Q: What is the target?

A: The acyl carrier protein of Fructilactobacillus fructivorans. The site spans a largely hydrophobic helix from F39 to D51 and a more polar stretch from F57 to N64.

Q: The target sequence is MDREIVFKKVAEITSNRFKVPVDKVTDDLNFTNDLGADFIDMAGFIVELEDEFGDVFTSENTENISDVSDLVDVIIRDTDPKSKKHISKK

The starting design, an 87-residue minibinder, is NEVNSEEEERIIRELARLIRQIAESYQETRDERFLRAATRLLIARARKEGFSERAIRVLLRVLEIALDYELSEEEIFALIRELLRQQ

Predicted structure:
């Protein structure tokens, strides 16, 4: 999936969830530092992202998510056939 | 072998706070998708703090108890420490 398309979808979801203008959602927008997202906010946000992108998030790949670019990279990596792995999480 | 017990207790207290928040939110909403997402984040946080797979199982067992019982943050903290000490 094209990174620009994924970024635009992530930016829309971020804008809607955290009530910020979509044009203010940049690659380096930090969920905790810039949006004040707490643990509960992030859990709800992940549910919304899964509605759009499917079961792309694991405990391993969410360990280092801090900003919008981290999210986009996880989504691209999981939807890329070359990087797809057997993830036995259910 | 505890190298820094004050830091360990601070981390366990933070995890207890997260477990209480997850349990309270789930008790109000009964949202299974939220619980699954929050559990993944709890595991991710524990791994980032260096918890072993066995220690993570203790955290998940405590979360399960907290979903069924109204436990204070202090009670959750004590339960984590007791179960970690047993193994």
């Amino acid at each position: 999936m094209d990174r620009e398309i994924v970024f635009k979808k992530v930016a829309e979801i971020t804008s809607n969830r955290f009530k910020v203008p979509v044009d203010k959602v940049t690659d380096d927008l930090n969920f905790t530092n810039d949006l004040g997202a707490d643990f509960i906010d992030m859990a709800g946000f992940i549910v919304e992202l899964e509605d759009e992108f499917g079961d792309v998030f694991t405990s391993e790949n969410t360990e280092n998510i801090s900003d919008v670019s981290d999210l986009v990279d996880v989504i691209i990596r999981d939807t890329d056939p070359k990087s797809k792995k057997h993830i036995s999480k259910k | 072998n505890e190298v820094n017990s004050e830091e360990e207790e601070r981390i366990i207290r933070e995890l207890a706070r997260l477990i209480r928040q997850i349990a309270e939110s789930y008790q109000e909403t009964r949202d299974e998708r939220f619980l699954r997402a929050a559990t993944r984040l709890l595991i991710a946080r524990a791994r980032k703090e260096g918890f072993s797979e066995r220690a993570i199982r203790v955290l998940l067992r405590v979360l399960e108890i907290a979903l069924d019982y109204e436990l204070s943050e202090e009670e959750i903290f004590a339960l984590i420490r007791e179960l970690l000490r047993q193994q």

How are its mutations judged?

A: Each step mutates the parent, the best binder so far, and is compared with it. Every structure and binding outcome is computed, and none is measured.

Q: On the binder's second helix, A37 touches target A43 and I46, and L41 touches those plus F39 and M42. Does A37M+L41Y impair binding?

A: Yes, predicted binding is impaired, and no reliable pose emerges. Larger side chains may crowd the target helix, though either mutation could be responsible.

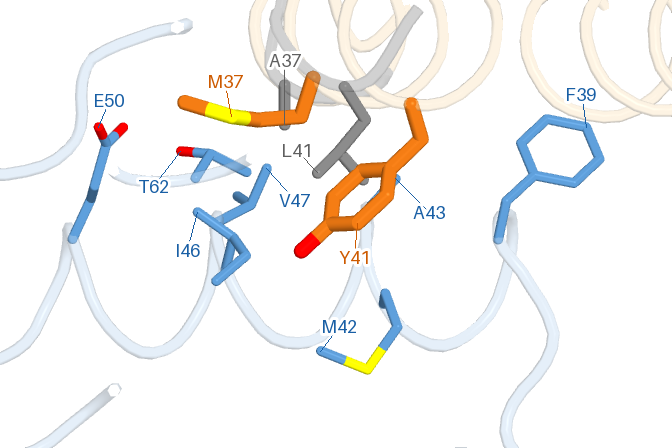
A37M+L41Y near target F39, M42, A43 and I46, with old side chains gray, new ones orange and target residues blue. These views use one predicted model apiece and draw its polar contacts as dashes; the text follows the consensus of the predictions, so the two can differ.

Q: A78, on the fourth helix, has no stable target contact. Would A78R be a gain or a loss?

A: Neither, as modelled. Arginine makes no lasting contact either, and the parent stays.

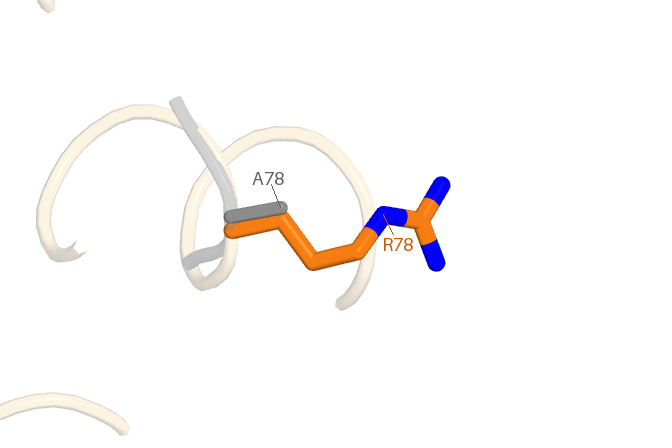
A78R, with no target residue close enough to draw.

Q: I22, on the first helix, rests against target F39, and A37 against target A43 and I46. Does I22L+A37M strengthen the hold?

A: No, predicted binding weakens, and the pose is uncertain. Both losing pairs share A37M, which makes it suspect without isolating it.

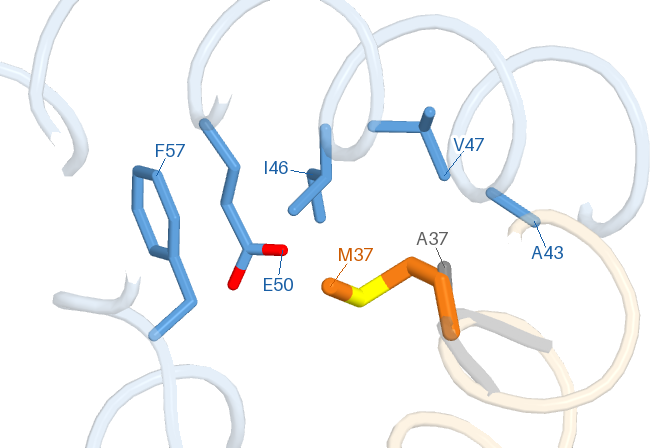
A37M near target A43, I46 and V47.

Q: R33, on the second helix, leans on target V47, hydrogen-bonds to its backbone and forms a salt bridge with D51. Should I worry about R33K?

A: No, it seems to leave predicted binding alone. Lysine loses the hydrogen bond but keeps the packing and salt bridge, which probably matter more. R33 stays.

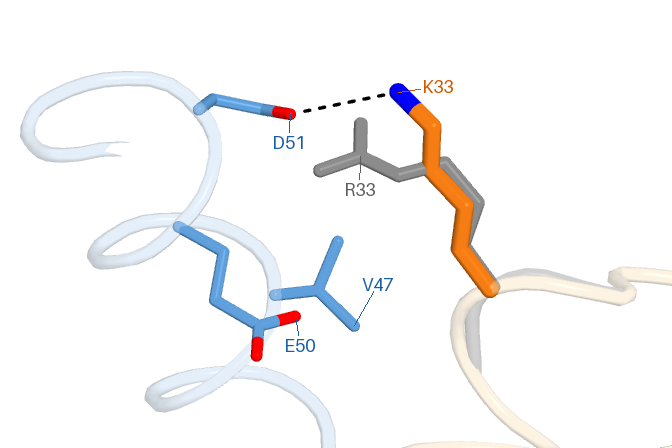
R33K near target V47, E50 and D51.

Q: Neighboring F34 lies against target I40 and A43. How would F34L change engagement?

A: It strengthens predicted engagement and enters the parent. Leucine keeps A43, while binder S25 now meets target I40. The smaller side chain may let the helices settle together better.

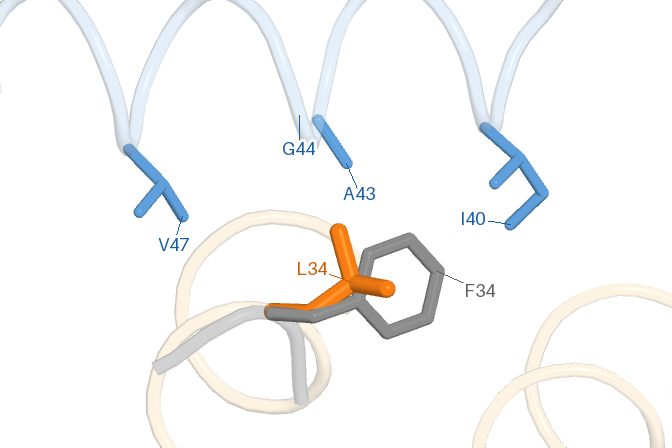
F34L near target I40, A43, G44 and V47.

Q: R47, farther along that helix, hydrogen-bonds to target S59. Does R47S impair binding?

A: No, predicted binding is left intact. Serine only grazes target E63, but binder K48 now lies against it, perhaps compensating. R47 is retained.

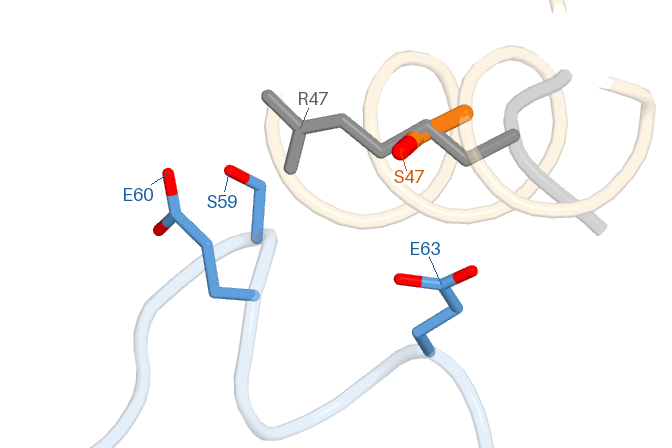
R47S near target S59, E60 and E63.

Q: R33 holds target V47 and D51, while L41 sits on target F39, M42 and A43. Is R33K+L41F a gain or a loss?

A: A predicted loss. Lysine keeps its salt bridge and phenylalanine also reaches target I46 and T62, but binder A37 loses target I46, and binder R40 loses a hydrogen bond to target F57's backbone. R33K was neutral in the earlier parent, so the ring is the likelier cause, perhaps wedging the helices apart.

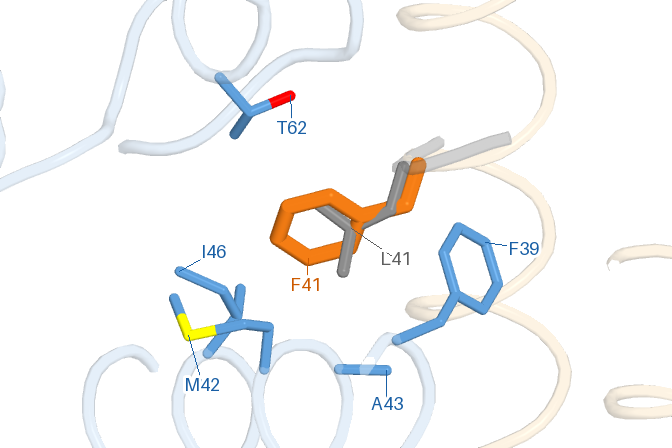
L41F near target F39, M42, A43, I46 and T62.

Q: A38, also on the second helix, just brushes target F39 and A43. Does A38D strengthen the hold?

A: No, modelled binding gets weaker. Aspartate presses against both, and binder S25 loses target I40. Burying a charge against nonpolar side chains is probably costly.

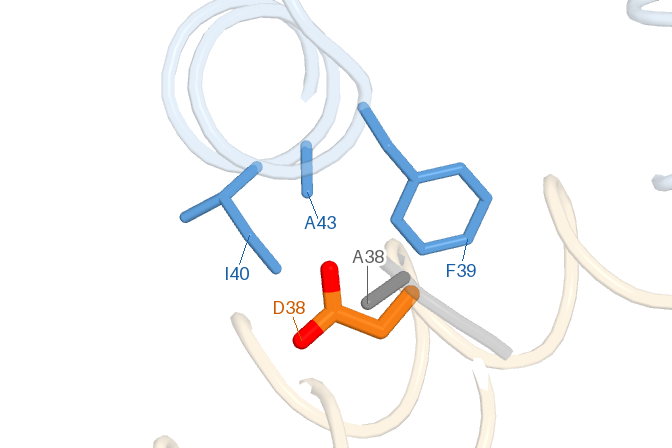
A38D near target F39, I40 and A43.

Q: V3, in a loop, has no lasting target contact, and L34 touches target A43. Should I worry about V3E+L34F?

A: Yes, binding is predicted to worsen. Phenylalanine regains target I40 and binder S25 loses it. E3 makes no stable contact, so undoing F34L probably explains the result.

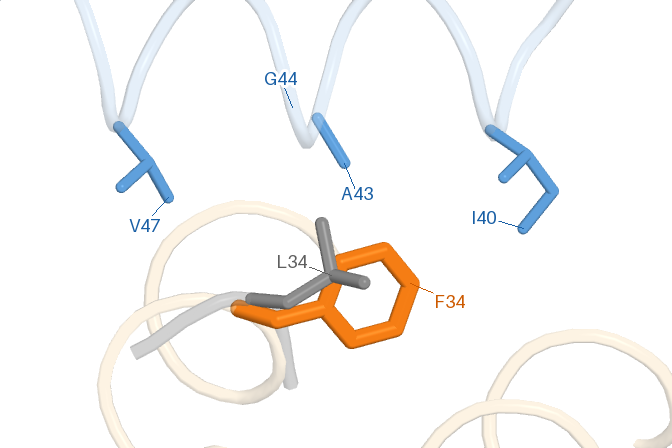
L34F near target I40, A43, G44 and V47.

Q: How would R33F change engagement, given arginine's contacts with target V47 and D51?

A: It greatly weakens predicted engagement, leaving no dependable pose. Unlike lysine, phenylalanine cannot pair with D51, which suggests this position needs a positive charge.

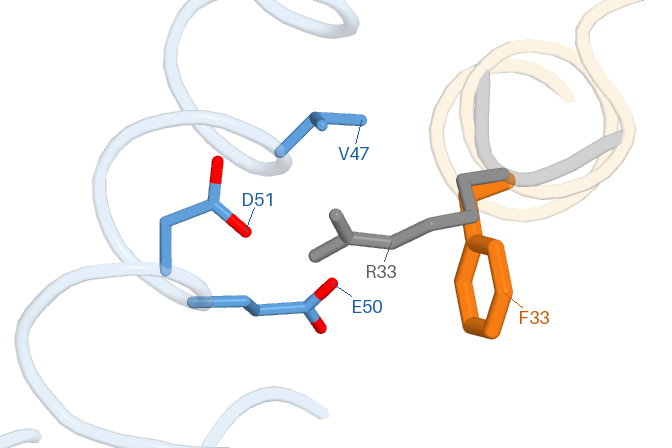
R33F laid onto the parent's pose, near target V47, E50 and D51.

Q: L34 rests on target A43. Does L34A impair binding?

A: Yes, severely in the prediction, and the binder finds no convincing placement. Leucine beats phenylalanine, but alanine probably leaves too much space unfilled.

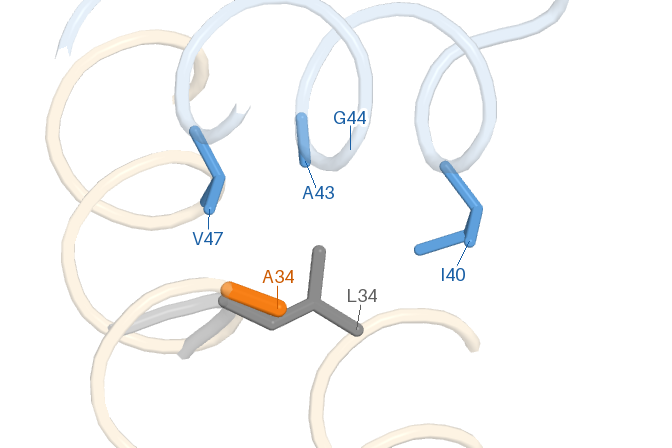
L34A near target I40, A43, G44 and V47.

Q: L41 covers target F39, M42 and A43. Would L41N be a gain or a loss?

A: A large predicted loss. Asparagine keeps only F39, and binder Q21 slips off target I40. A shorter, polar side chain seems ill suited to this greasy patch.

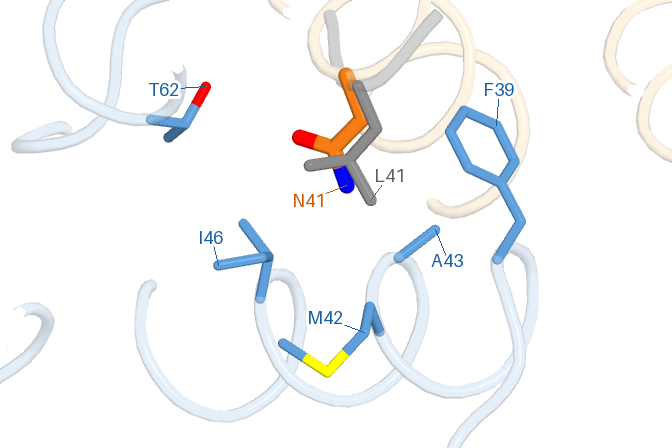
L41N near target F39, M42, A43, I46 and T62.

Q: L18, on the first helix, touches target F39. R40, on the second, pairs with target E50 and D55, hydrogen-bonds to F57's backbone and lies along T58 and S59. Does L18D+R40L strengthen the hold?

A: No, predicted binding stays roughly level, so the parent stands. Aspartate still touches F39, and leucine nestles against target F57, T58, S59 and T62. That packing may make up for the salt bridges, though the two mutations could also offset each other.

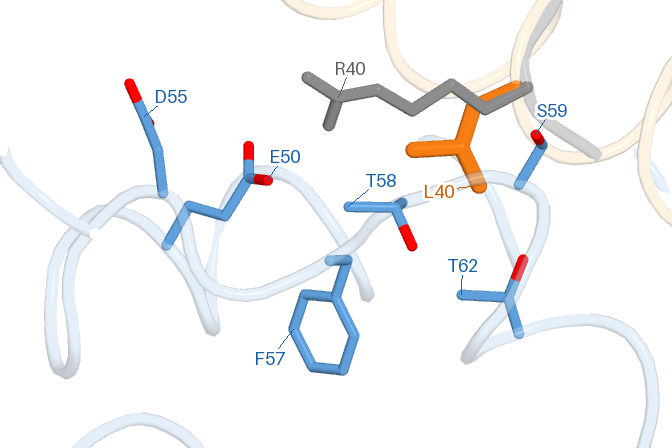
R40L near target E50, D55, F57, T58, S59 and T62.

Q: A38 lightly touches target F39 and A43. Should I worry about A38K?

A: Yes, binding is predicted to worsen sharply, with no trustworthy pose. Both charges fare badly here, suggesting a tight, nonpolar spot.

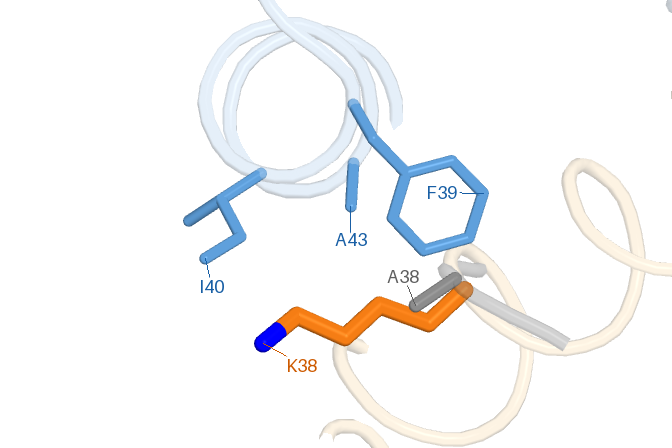
A38K near target F39, I40 and A43.

Q: Q21, on the first helix, contacts target I40, and I43, on the second, contacts target S59. How would Q21M+I43E change engagement?

A: It strengthens predicted engagement, and both mutations carry forward. Methionine stays on I40, plausibly a better hydrophobic match, while glutamate adds a hydrogen bond to S59. Their contributions can't be separated.

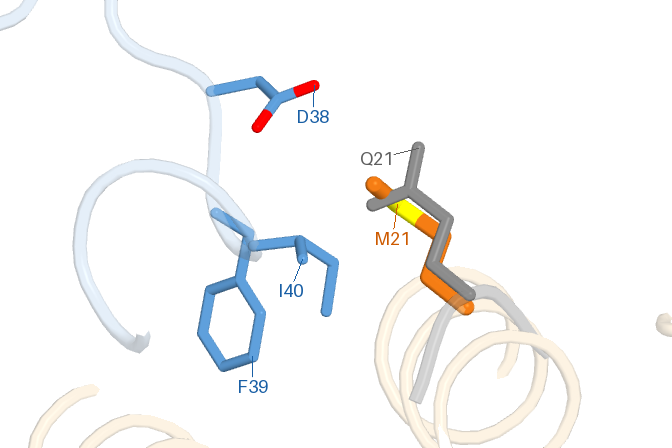
Q21M near target D38, F39 and I40.

Q: L34 still sits on target A43. Does L34K impair binding?

A: No, modelled binding holds about steady. Lysine touches target A43 and G44. Its hydrocarbon stem may stand in for leucine, providing reach that alanine lacks without phenylalanine's bulk. L34 stays.

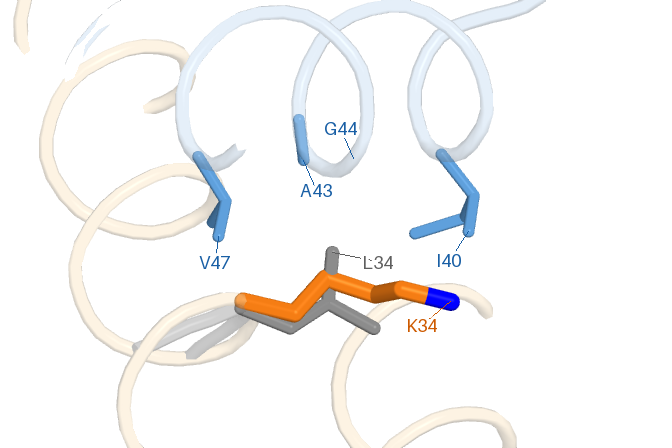
L34K near target I40, A43, G44 and V47.

Q: In this parent, R40 rests against target T58. Would R40M be a gain or a loss?

A: A predicted gain, giving a new parent. Methionine spreads across target I46, F57, T58, S59 and T62, and binder R47 settles against S59. A flexible, nonpolar chain seems to suit this partly hydrophobic surface.

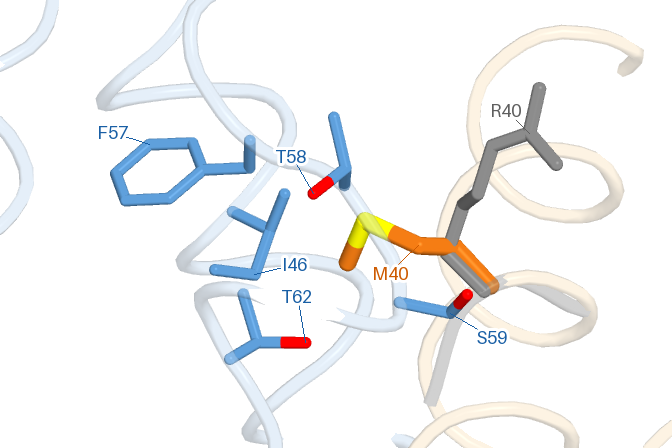
R40M near target I46, F57, T58, S59 and T62.

Q: M40 covers that patch, while R81, on the fourth helix, has no stable target contact. Does M40R+R81A strengthen the hold?

A: No, predicted binding gets weaker. Arginine forms salt bridges with target E50 and D55 and a hydrogen bond to F57's backbone, but gives up the packing. A81 stays off the target, so losing methionine is the likelier cause.

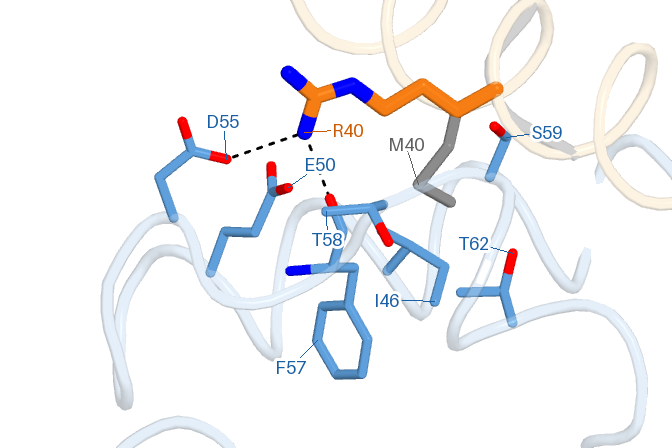
M40R near target I46, E50, D55, F57, T58, S59 and T62.

Q: Which design is best overall?

A: The one carrying Q21M+F34L+R40M+I43E, predicted to bind far better than the start, with a confidently modelled interface.

Its sequence is NEVNSEEEERIIRELARLIRMIAESYQETRDERLLRAATMLLEARARKEGFSERAIRVLLRVLEIALDYELSEEEIFALIRELLRQQ

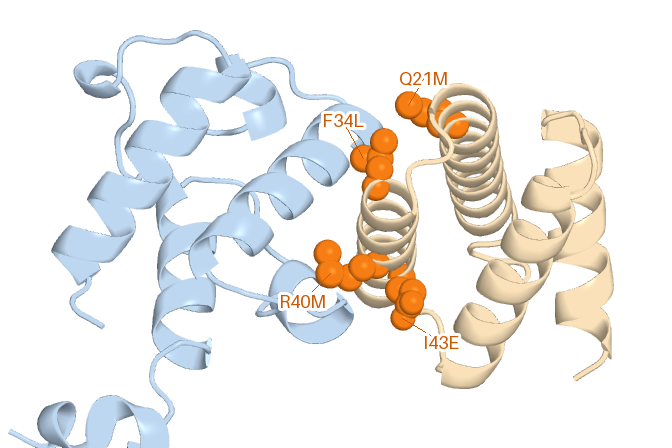
The final complex, with the target pale blue, the binder pale orange and side chains that differ from the start as orange spheres.

Q: What does this target want from a binder?

A: The predictions favor a snug, mostly nonpolar second helix with polar contacts at its edges. Its center has L41 on target F39, M42 and A43, small alanines at 37 and 38, and M40 reaching from target I46 to T62. Position 34 does best with a moderately sized, nonaromatic chain, such as leucine or lysine. Binder L18, M21, I22 and S25 cover target F39 and I40.

At the edges, the predictions favor a positive charge at 33 facing target D51. E43 beside target S59 is supported only together with M21, and R47 appears replaceable. They disfavor phenylalanine at 33, alanine or phenylalanine at 34, charge at 38, asparagine at 41, and probably rings at 41 or bulk at 37. At 40, they prefer methionine's packing to arginine's salt bridges.